User: An arginine on one of the target's helices lies among several binder side chains at this site. The target is a protein-tyrosine-phosphatase from Hominifimenecus microfluidus, and the design is a 75-residue minibinder.

Target: MIDIHTHVLPGIDDGSRDLRTSMRMLMMAYKYGTRRVIATPHFRGDRYTATPDQIYRLTEQLNENIQTVGLQDLKVYPGNEILYDSRTSRYLREGRVLGLADTTYALIEFMPYVAEEEVRRAVMDIRMSGFRPVIAHVERYDQLEMDPDILYDLREQGARIQINASSLEGKVKRRILRTMKEGLIDFVASDGHGLEHRPMILGQNRRYIEKKLGTEAARDLYCCNAGEILAESPYR

Starting binder: MSKKKTEDEIFQEFLEELKELRKEAKETGYSEDEIKELVFELLDLVSMVKSVDELEEFQKEMLKLYRERIKKRKK

The two are predicted to dock like this:
């Protein structure tokens, strides 16, 4: 499985606090079947401002330590989770924030109360800059309501849609399944922040999704769609 | 003037020792899966130590125990 949304880099956001925690998170992900991880630390104006160089160095450090402990088939890629604002498209063009695995796919989040029209405008703005928006944890945005018509329109504008794995255990499960059946969801990711709270576990519900949607659809959601992002990465 | 090691520096040294332990286990005849299990057990045990002051000593003790376990299997 491939996890496109994680907070595994040590000490740069609200996720992992140190190297030991990062290695435990990676080991847990590995035990549950994850083999490729995109590190997506927050970028949020003045609060989270880690530079691309810091992200590259920490990603390289984790990959070296992964090899040191013998997990040769596990790999971490650099990236960001970007809180959208009027500067986001400029930052992407200038290389101040990272696309997923250094590609033109950009993981974009919003405040939970974001207006639907603001999301639509953000997708257009990012697309016009030559980037392909991936909307993080779309089920979190109350005004989108997991509405299939809204999700369809966003995807037609060129967005791709990511759901948190933990949301398949919660109140919005039925709405998520409906949108998955309609082909409106592209990725399941952990949004993992730690070990006990918000763990980096991706595949907990994969068998259930296979039963409901078939093995090919589940393979797309947990593996193949994210694999298309990685195929475009300079990091392989 | 010596500097105190950070928690990350202490843990990084442990990871380097794990590299040597993996090599020893392989030379003794452990399979890749068995070596992975040893490493995961050690990483889990070390992760349970909450006191930075105790971390370095605990890591050394666990490495010693596991190296002795590996040597016994060679027979």
């Amino acid at each position: 499985m491939i996890d496109i949304h994680t907070h595994v880099l040590p000490g740069i956001d609200d996720g992992s606090r140190d190297l030991r925690t990062s290695m435990r998170m990676l080991m847990m992900a590995y035990k549950y079947g994850t083999r490729r991880v995109i590190a997506t630390p927050h970028f949020r104006g003045d609060r989270y401002t880690a530079t691309p160089d810091q992200i590259y160095r920490l990603t390289e450090q984790l990959n070296e330590n992964i090899q040191t402990v013998g997990l040769q088939d596990l790999k971490v890629y650099p990236g960001n989770e970007i809180l959208y604002d009027s500067r986001t498209s400029r930052y992407l063009r200038e290389g101040r924030v990272l696309g997923l695995a250094d590609t033109t796919y950009a993981l974009i989040e919003f405040m939970p109360y974001v207006a639907e029209e603001e999301v639509r405008r953000a997708v257009m703005d990012i697309r016009m800059s030559g980037f392909r928006p991936v909307i993080a944890h779309v089920e979190r945005y109350d005004q989108l309501e997991m509405d299939p018509d809204i999700l369809y329109d966003l995807r037609e504008q060129g967005a791709r849609i990511q759901i948190n794995a933990s949301s398949l255990e919660g109140k919005v499960k039925r709405r998520i399944l409906r949108t998955m059946k309609e082909g409106l969801i592209d990725f399941v990711a952990s949004d993992g922040h730690g070990l006990e709270h918000r763990p980096m576990i991706l595949g907990q519900n994969r068998r259930y999704i296979e039963k409901k949607l078939g093995t090919e659809a589940a393979r797309d959601l947990y593996c193949c769609n994210a694999g298309e992002i990685l195929a475009e990465s300079p990091y392989r | 003037m010596s500097k105190k090691k950070t928690e990350d520096e202490i843990f990084q040294e442990f990871l380097e020792e794990l590299k040597e332990l993996r090599k020893e286990a392989k030379e003794t005849g452990y399979s890749e899966d068995e070596i992975k299990e040893l490493v995961f057990e050690l990483l889990d045990l070390v992760s349970m130590v909450k006191s930075v002051d105790e971390l370095e000593e605990f890591q050394k003790e666990m490495l010693k125990l596991y190296r002795e376990r590996i040597k016994k299997r060679k027979k």

What surrounds that arginine?

Reply: It is the target's Arg20, contacted by binder Glu7, Phe11 and Leu55 and the backbones of Val46 and Val49. The binder's first two helices also reach the target's Met27 and its stretch from Asn65 to Leu71. All structures and binding outcomes here are computed, not measured.

User: Is swapping the binder's phenylalanine 40 to valine predicted to strengthen binding?

Reply: No, it appears much weaker. From the second helix, Phe40 rests against the target's Met27, Tyr30, Lys31 and Leu71. Valine only grazes Met27, probably too short to fill that space.

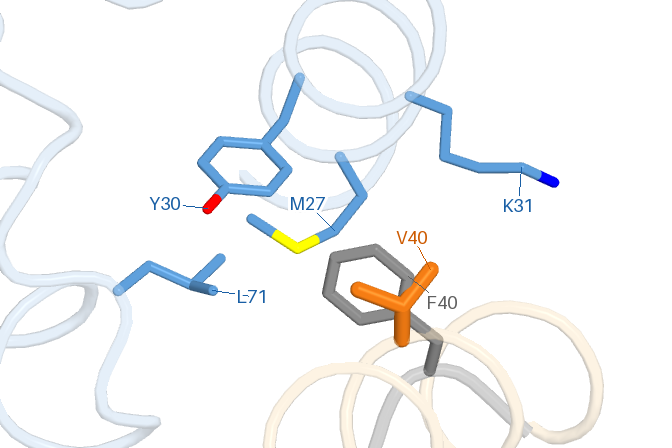
Phenylalanine 40 to valine, with the old side chain gray, the new one orange, and target Met27, Tyr30, Lys31 and Leu71 blue. Throughout, dashed lines are the polar contacts of just the one model drawn; the text counts only contacts that most of the models share.

User: With phenylalanine 40 to leucine and valine 46 to leucine, would the binder lose grip?

Reply: Yes, its predicted grip loosens greatly. The mutant has no reliably modelled placement, so contacts cannot show whether losing the ring or enlarging residue 46, near the target's Arg20, is responsible.

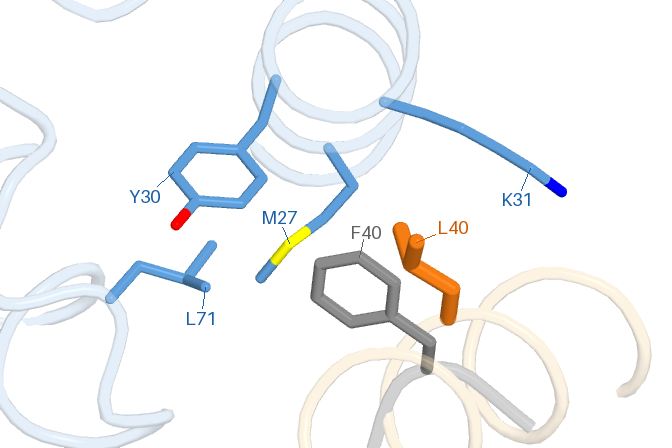
Phenylalanine 40 to leucine, with target Met27, Tyr30, Lys31 and Leu71.

User: Is binding lost with arginine 22 to glutamine plus lysine 36 to tyrosine?

Reply: Predicted binding declines. On the first helix, Gln22 keeps the hydrogen bond to the target's Thr68 backbone but loses Gly70. On the second, Tyr36 gives up a hydrogen bond to the target's Tyr30 and adds contact with Met27, while binder Phe40 loses the target's Leu71. Either swap could be costly.

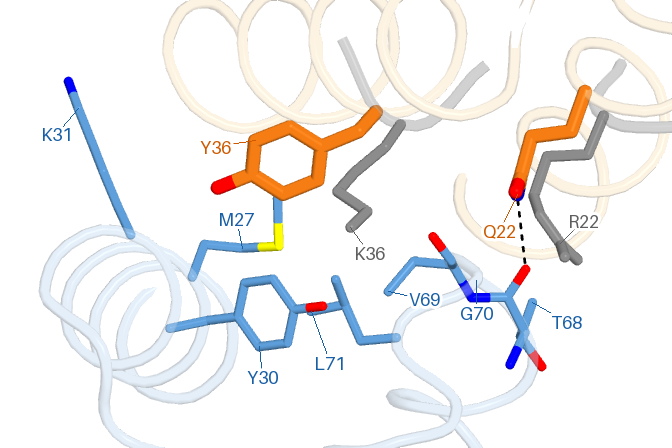
Arginine 22 to glutamine and lysine 36 to tyrosine, with target Met27, Tyr30, Thr68, Gly70 and Leu71.

User: Summarise the consequence of phenylalanine 11 to tryptophan.

Reply: Reduced binding, as modelled. Both rings touch the target's Leu19, Arg20 and Met23. However, binder Asp8 loses its hydrogen bond to the target's Leu19 backbone, and binder Lys19 leaves the target's Thr68. The larger ring may nudge the first helix out of position.

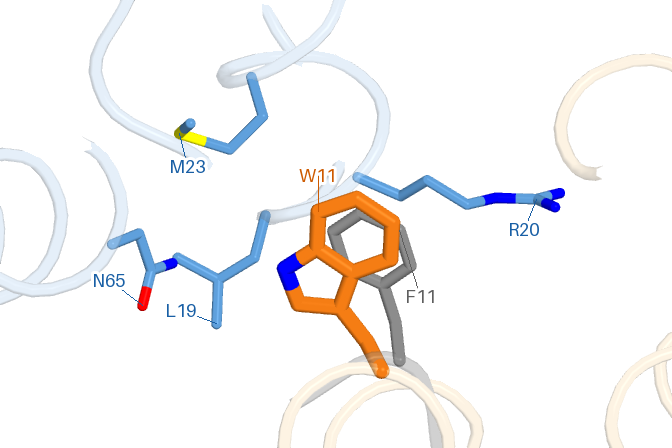
Phenylalanine 11 to tryptophan, with target Leu19, Arg20 and Met23.

User: Does phenylalanine 40 to tyrosine with leucine 43 to tyrosine make a stronger binder than the running best, or a weaker one?

Reply: A far weaker one, by prediction. Both original side chains lie against the target's Met27, and two tyrosines may crowd it, though the mutant's placement is too uncertain to tell.

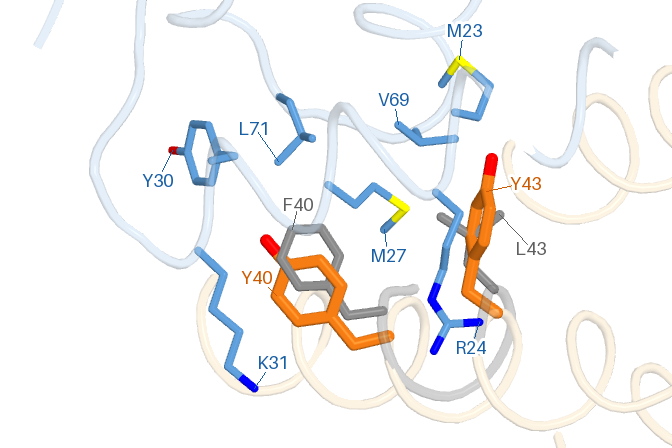
Phenylalanine 40 and leucine 43 each to tyrosine, with target Arg24, Met27 and Tyr30.

User: Is phenylalanine 40 to tyrosine alone predicted to bind more strongly?

Reply: No, it appears weaker. Tyr40 keeps the target's Met27 and Lys31 but loses Tyr30 and Leu71, perhaps because its hydroxyl sits poorly in these greasy surroundings. The decline is smaller than the pair's, suggesting Tyr43 adds a cost there.

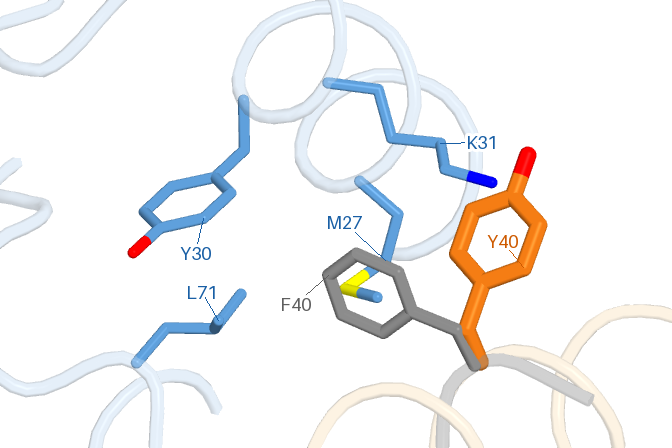
Phenylalanine 40 to tyrosine, with target Met27, Tyr30, Lys31 and Leu71.

User: Would glutamate 7 to leucine with arginine 22 to asparagine cost grip?

Reply: Yes, the modelled grip loosens. Uncharged Leu7 forfeits the first helix's salt bridges to the target's Arg17 and Arg20. Asn22 still bonds to the target's Thr68 backbone but misses Val69 and Gly70. Both losses plausibly contribute.

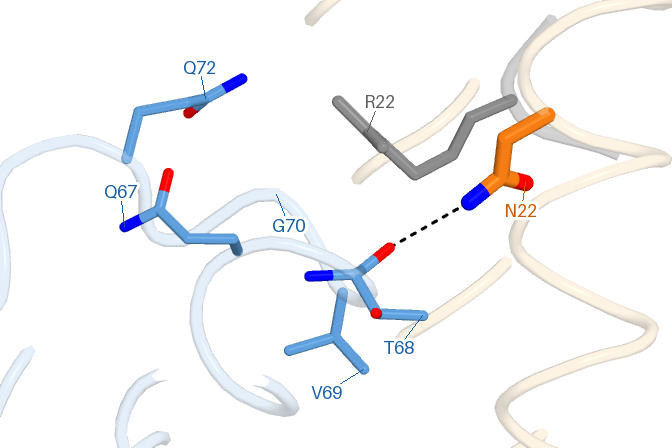
Arginine 22 to asparagine, with target Thr68, Val69 and Gly70.

User: Does binding suffer with leucine 15 to asparagine?

Reply: Yes, predicted binding falls sharply. Leu15, on the first helix, lies against the target's Asn65, and the mutant has no dependable pose. Despite that polar neighbour, the spot may need a nonpolar side chain.

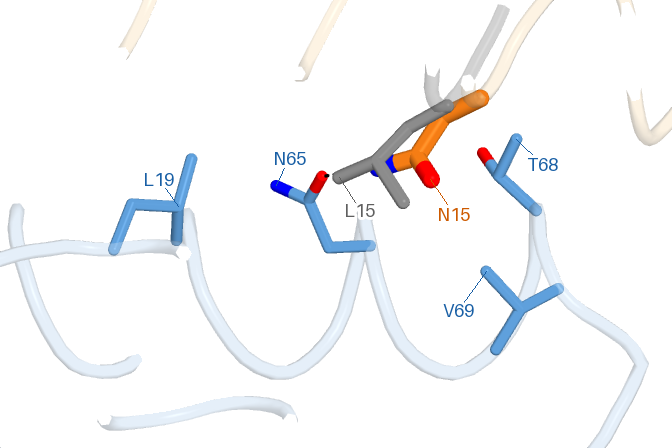
Leucine 15 to asparagine, with target Leu19, Asn65, Thr68 and Val69.

User: Sum up arginine 22 to lysine.

Reply: Weaker predicted binding. Lysine retains the charge and the bond to the target's Thr68 backbone, but not the contacts with Val69 and Gly70. A new hydrogen bond from binder Gln12 to the target's Gln61 does not compensate. Arginine's broad, flat tip probably covers this surface better.

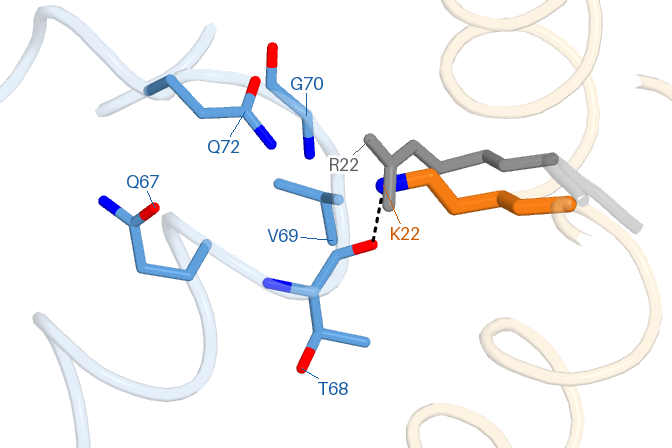
Arginine 22 to lysine, with target Thr68, Val69 and Gly70.

User: Is glutamate 7 to aspartate with leucine 43 to methionine stronger or weaker than the running best?

Reply: Stronger, as computed, so both swaps carry forward. Asp7 keeps the salt bridge to the target's Arg20 but loses Arg17, while Met43 touches the target's Met27 as leucine does. These contacts don't explain the gain, and neither swap can be credited alone.

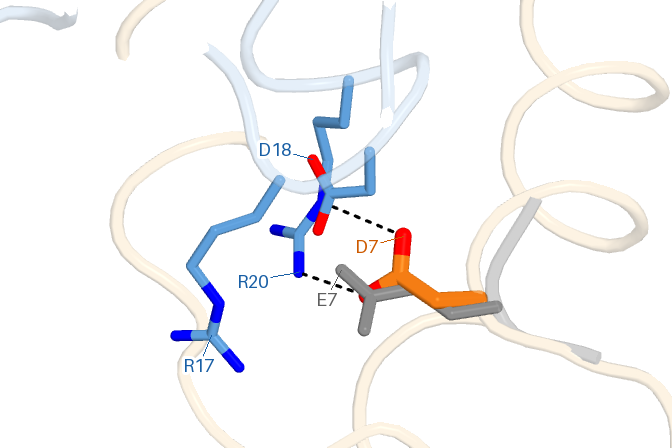
Glutamate 7 to aspartate, with target Arg17, Asp18 and Arg20.

User: On that new running best, is serine 47 to glutamine predicted to bind more strongly?

Reply: No, it appears comparable, so serine stays. From the second helix, glutamine still touches the target's Arg24 and also reaches Leu195, without evident benefit.

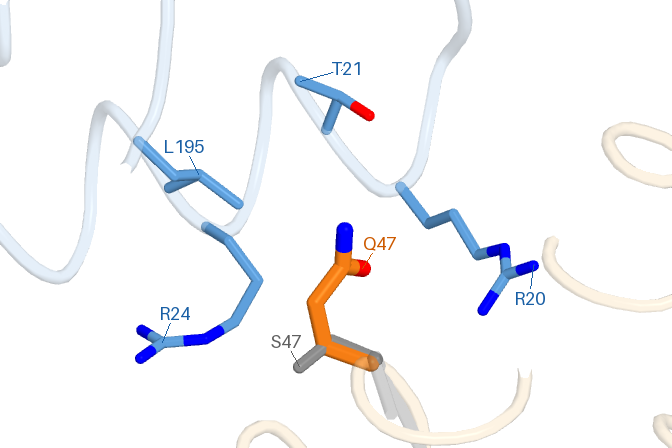
Serine 47 to glutamine, with target Arg20, Arg24 and Leu195.

User: Would phenylalanine 40 to tyrosine loosen this design's grip?

Reply: Yes, it is expected to. The ring keeps the target's Met27 and Lys31 but again loses Leu71, consistent with an unwelcome hydroxyl.

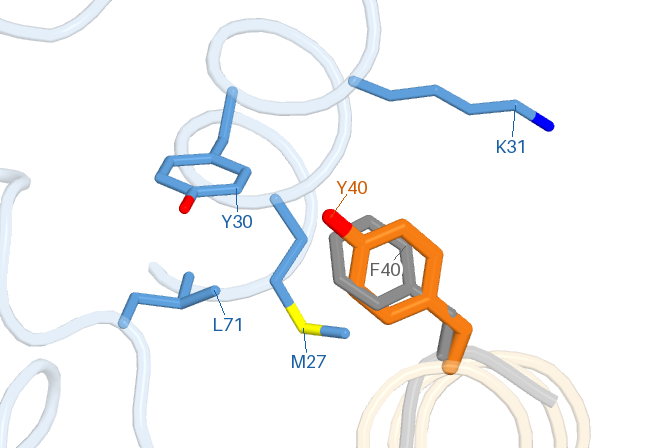
Phenylalanine 40 to tyrosine, with target Met27, Lys31 and Leu71.

User: Is binding lost with methionine 43 to glutamate?

Reply: Yes, predicted binding drops steeply. Glu43 keeps the target's Met27, touches Arg24 and forms a salt bridge with Arg20. But Arg20 loses its bridge to binder Asp7 and its hydrogen bonds to the backbones of binder Val46 and Val49. The new charge seems to draw the arginine away from better partners.

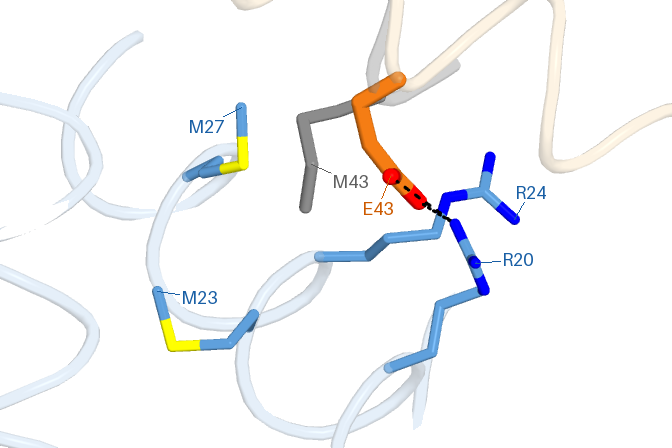
Methionine 43 to glutamate, with target Arg20, Met23, Arg24 and Met27.

User: What is the consequence of leucine 15 to histidine?

Reply: Greatly reduced binding, by prediction. Leucine's contact with the target's Asn65 gives way to a complex that cannot be modelled with confidence. Histidine, like asparagine, is polar, which supports a nonpolar preference here.

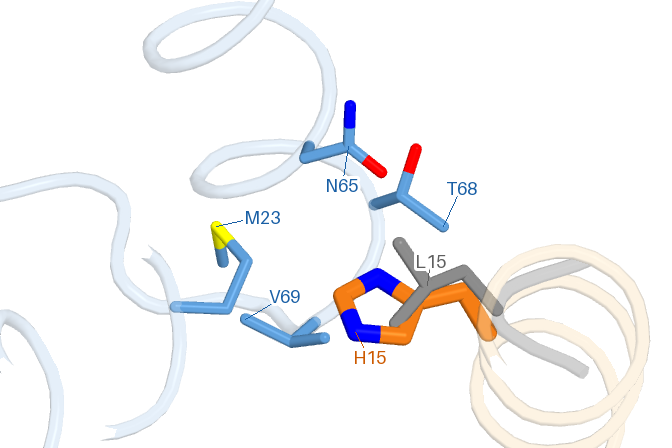
Leucine 15 to histidine, with target Met23, Asn65, Thr68 and Val69.

User: Is phenylalanine 40 to tyrosine with glutamate 57 to aspartate a stronger binder or a weaker one?

Reply: A predicted weaker one. Residue 57, on the third helix, makes no lasting target contact in either form. Tyr40 again loses the target's Leu71 and is the likely cause, since it also weakens predicted binding alone.

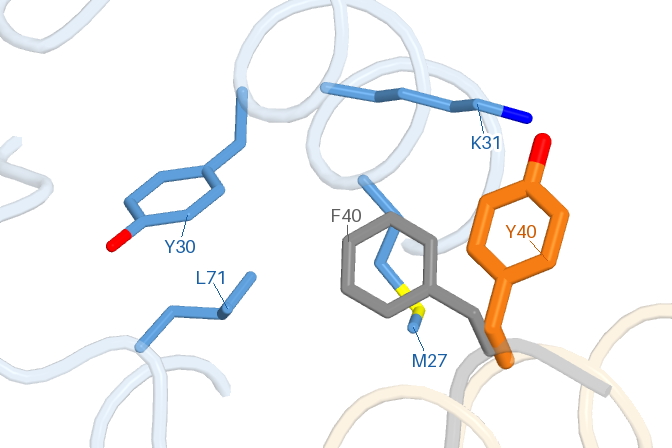
Phenylalanine 40 to tyrosine, with target Met27, Tyr30, Lys31 and Leu71.

User: Is serine 47 to methionine predicted to bind more strongly?

Reply: Yes, and it joins the running best. Serine touches only the target's Arg24, whereas methionine lies against both Arg20 and Arg24, and binder Met43 now meets Arg24 too. A flexible nonpolar chain probably suits the arginines' hydrocarbon stems better than glutamine's polar tip does.

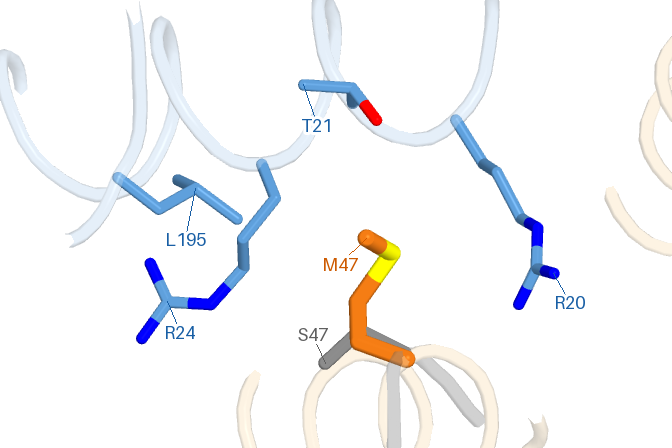
Serine 47 to methionine, with target Arg20, Thr21, Arg24 and Leu195.

User: Would phenylalanine 40 to tyrosine with valine 46 to alanine cost that design grip?

Reply: Yes, its computed grip loosens. Phe40 here touches only the target's Met27; tyrosine adds Lys31 and a hydrogen bond to the Met27 backbone. Ala46 keeps its backbone bond to the target's Arg20, but binder Met43 loses the target's Arg24. These contacts don't clearly explain the decline, and the swaps cannot be separated.

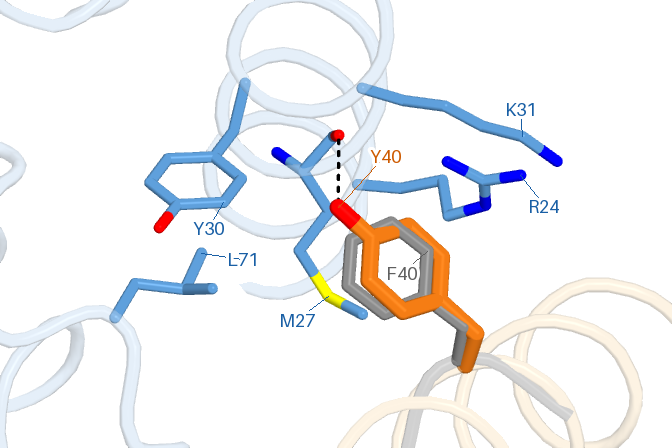
Phenylalanine 40 to tyrosine, with target Arg24, Met27 and Lys31.

User: Which design is best overall?

Reply: The one combining glutamate 7 to aspartate, leucine 43 to methionine and serine 47 to methionine. It is predicted to bind far better than the start, with a confidently modelled interface.

Its sequence: MSKKKTDDEIFQEFLEELKELRKEAKETGYSEDEIKELVFELMDLVMMVKSVDELEEFQKEMLKLYRERIKKRKK

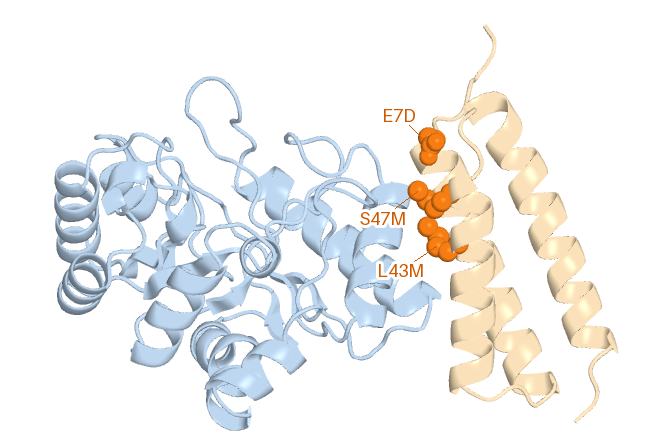
The whole complex, with the target pale blue, the binder pale orange, and side chains that differ from the start as orange spheres.

User: What does this target want from a binder?

Reply: The predictions favor surrounding the target's Arg20 with an acidic side chain at binder position 7, backbone hydrogen bonds from 46 and 49, and methionines at 43 and 47, which also cover the target's Arg24. They favor phenylalanine at 40 against the target's Met27, phenylalanine at 11 against Leu19 and Met23, leucine at 15 beside Asn65, and arginine at 22 along Thr68 and Val69.

They disfavor valine or tyrosine at 40, tryptophan at 11, polar residues at 15, lysine at 22, and glutamate at 43, where a new salt bridge appears to cost the target's Arg20 its other partners.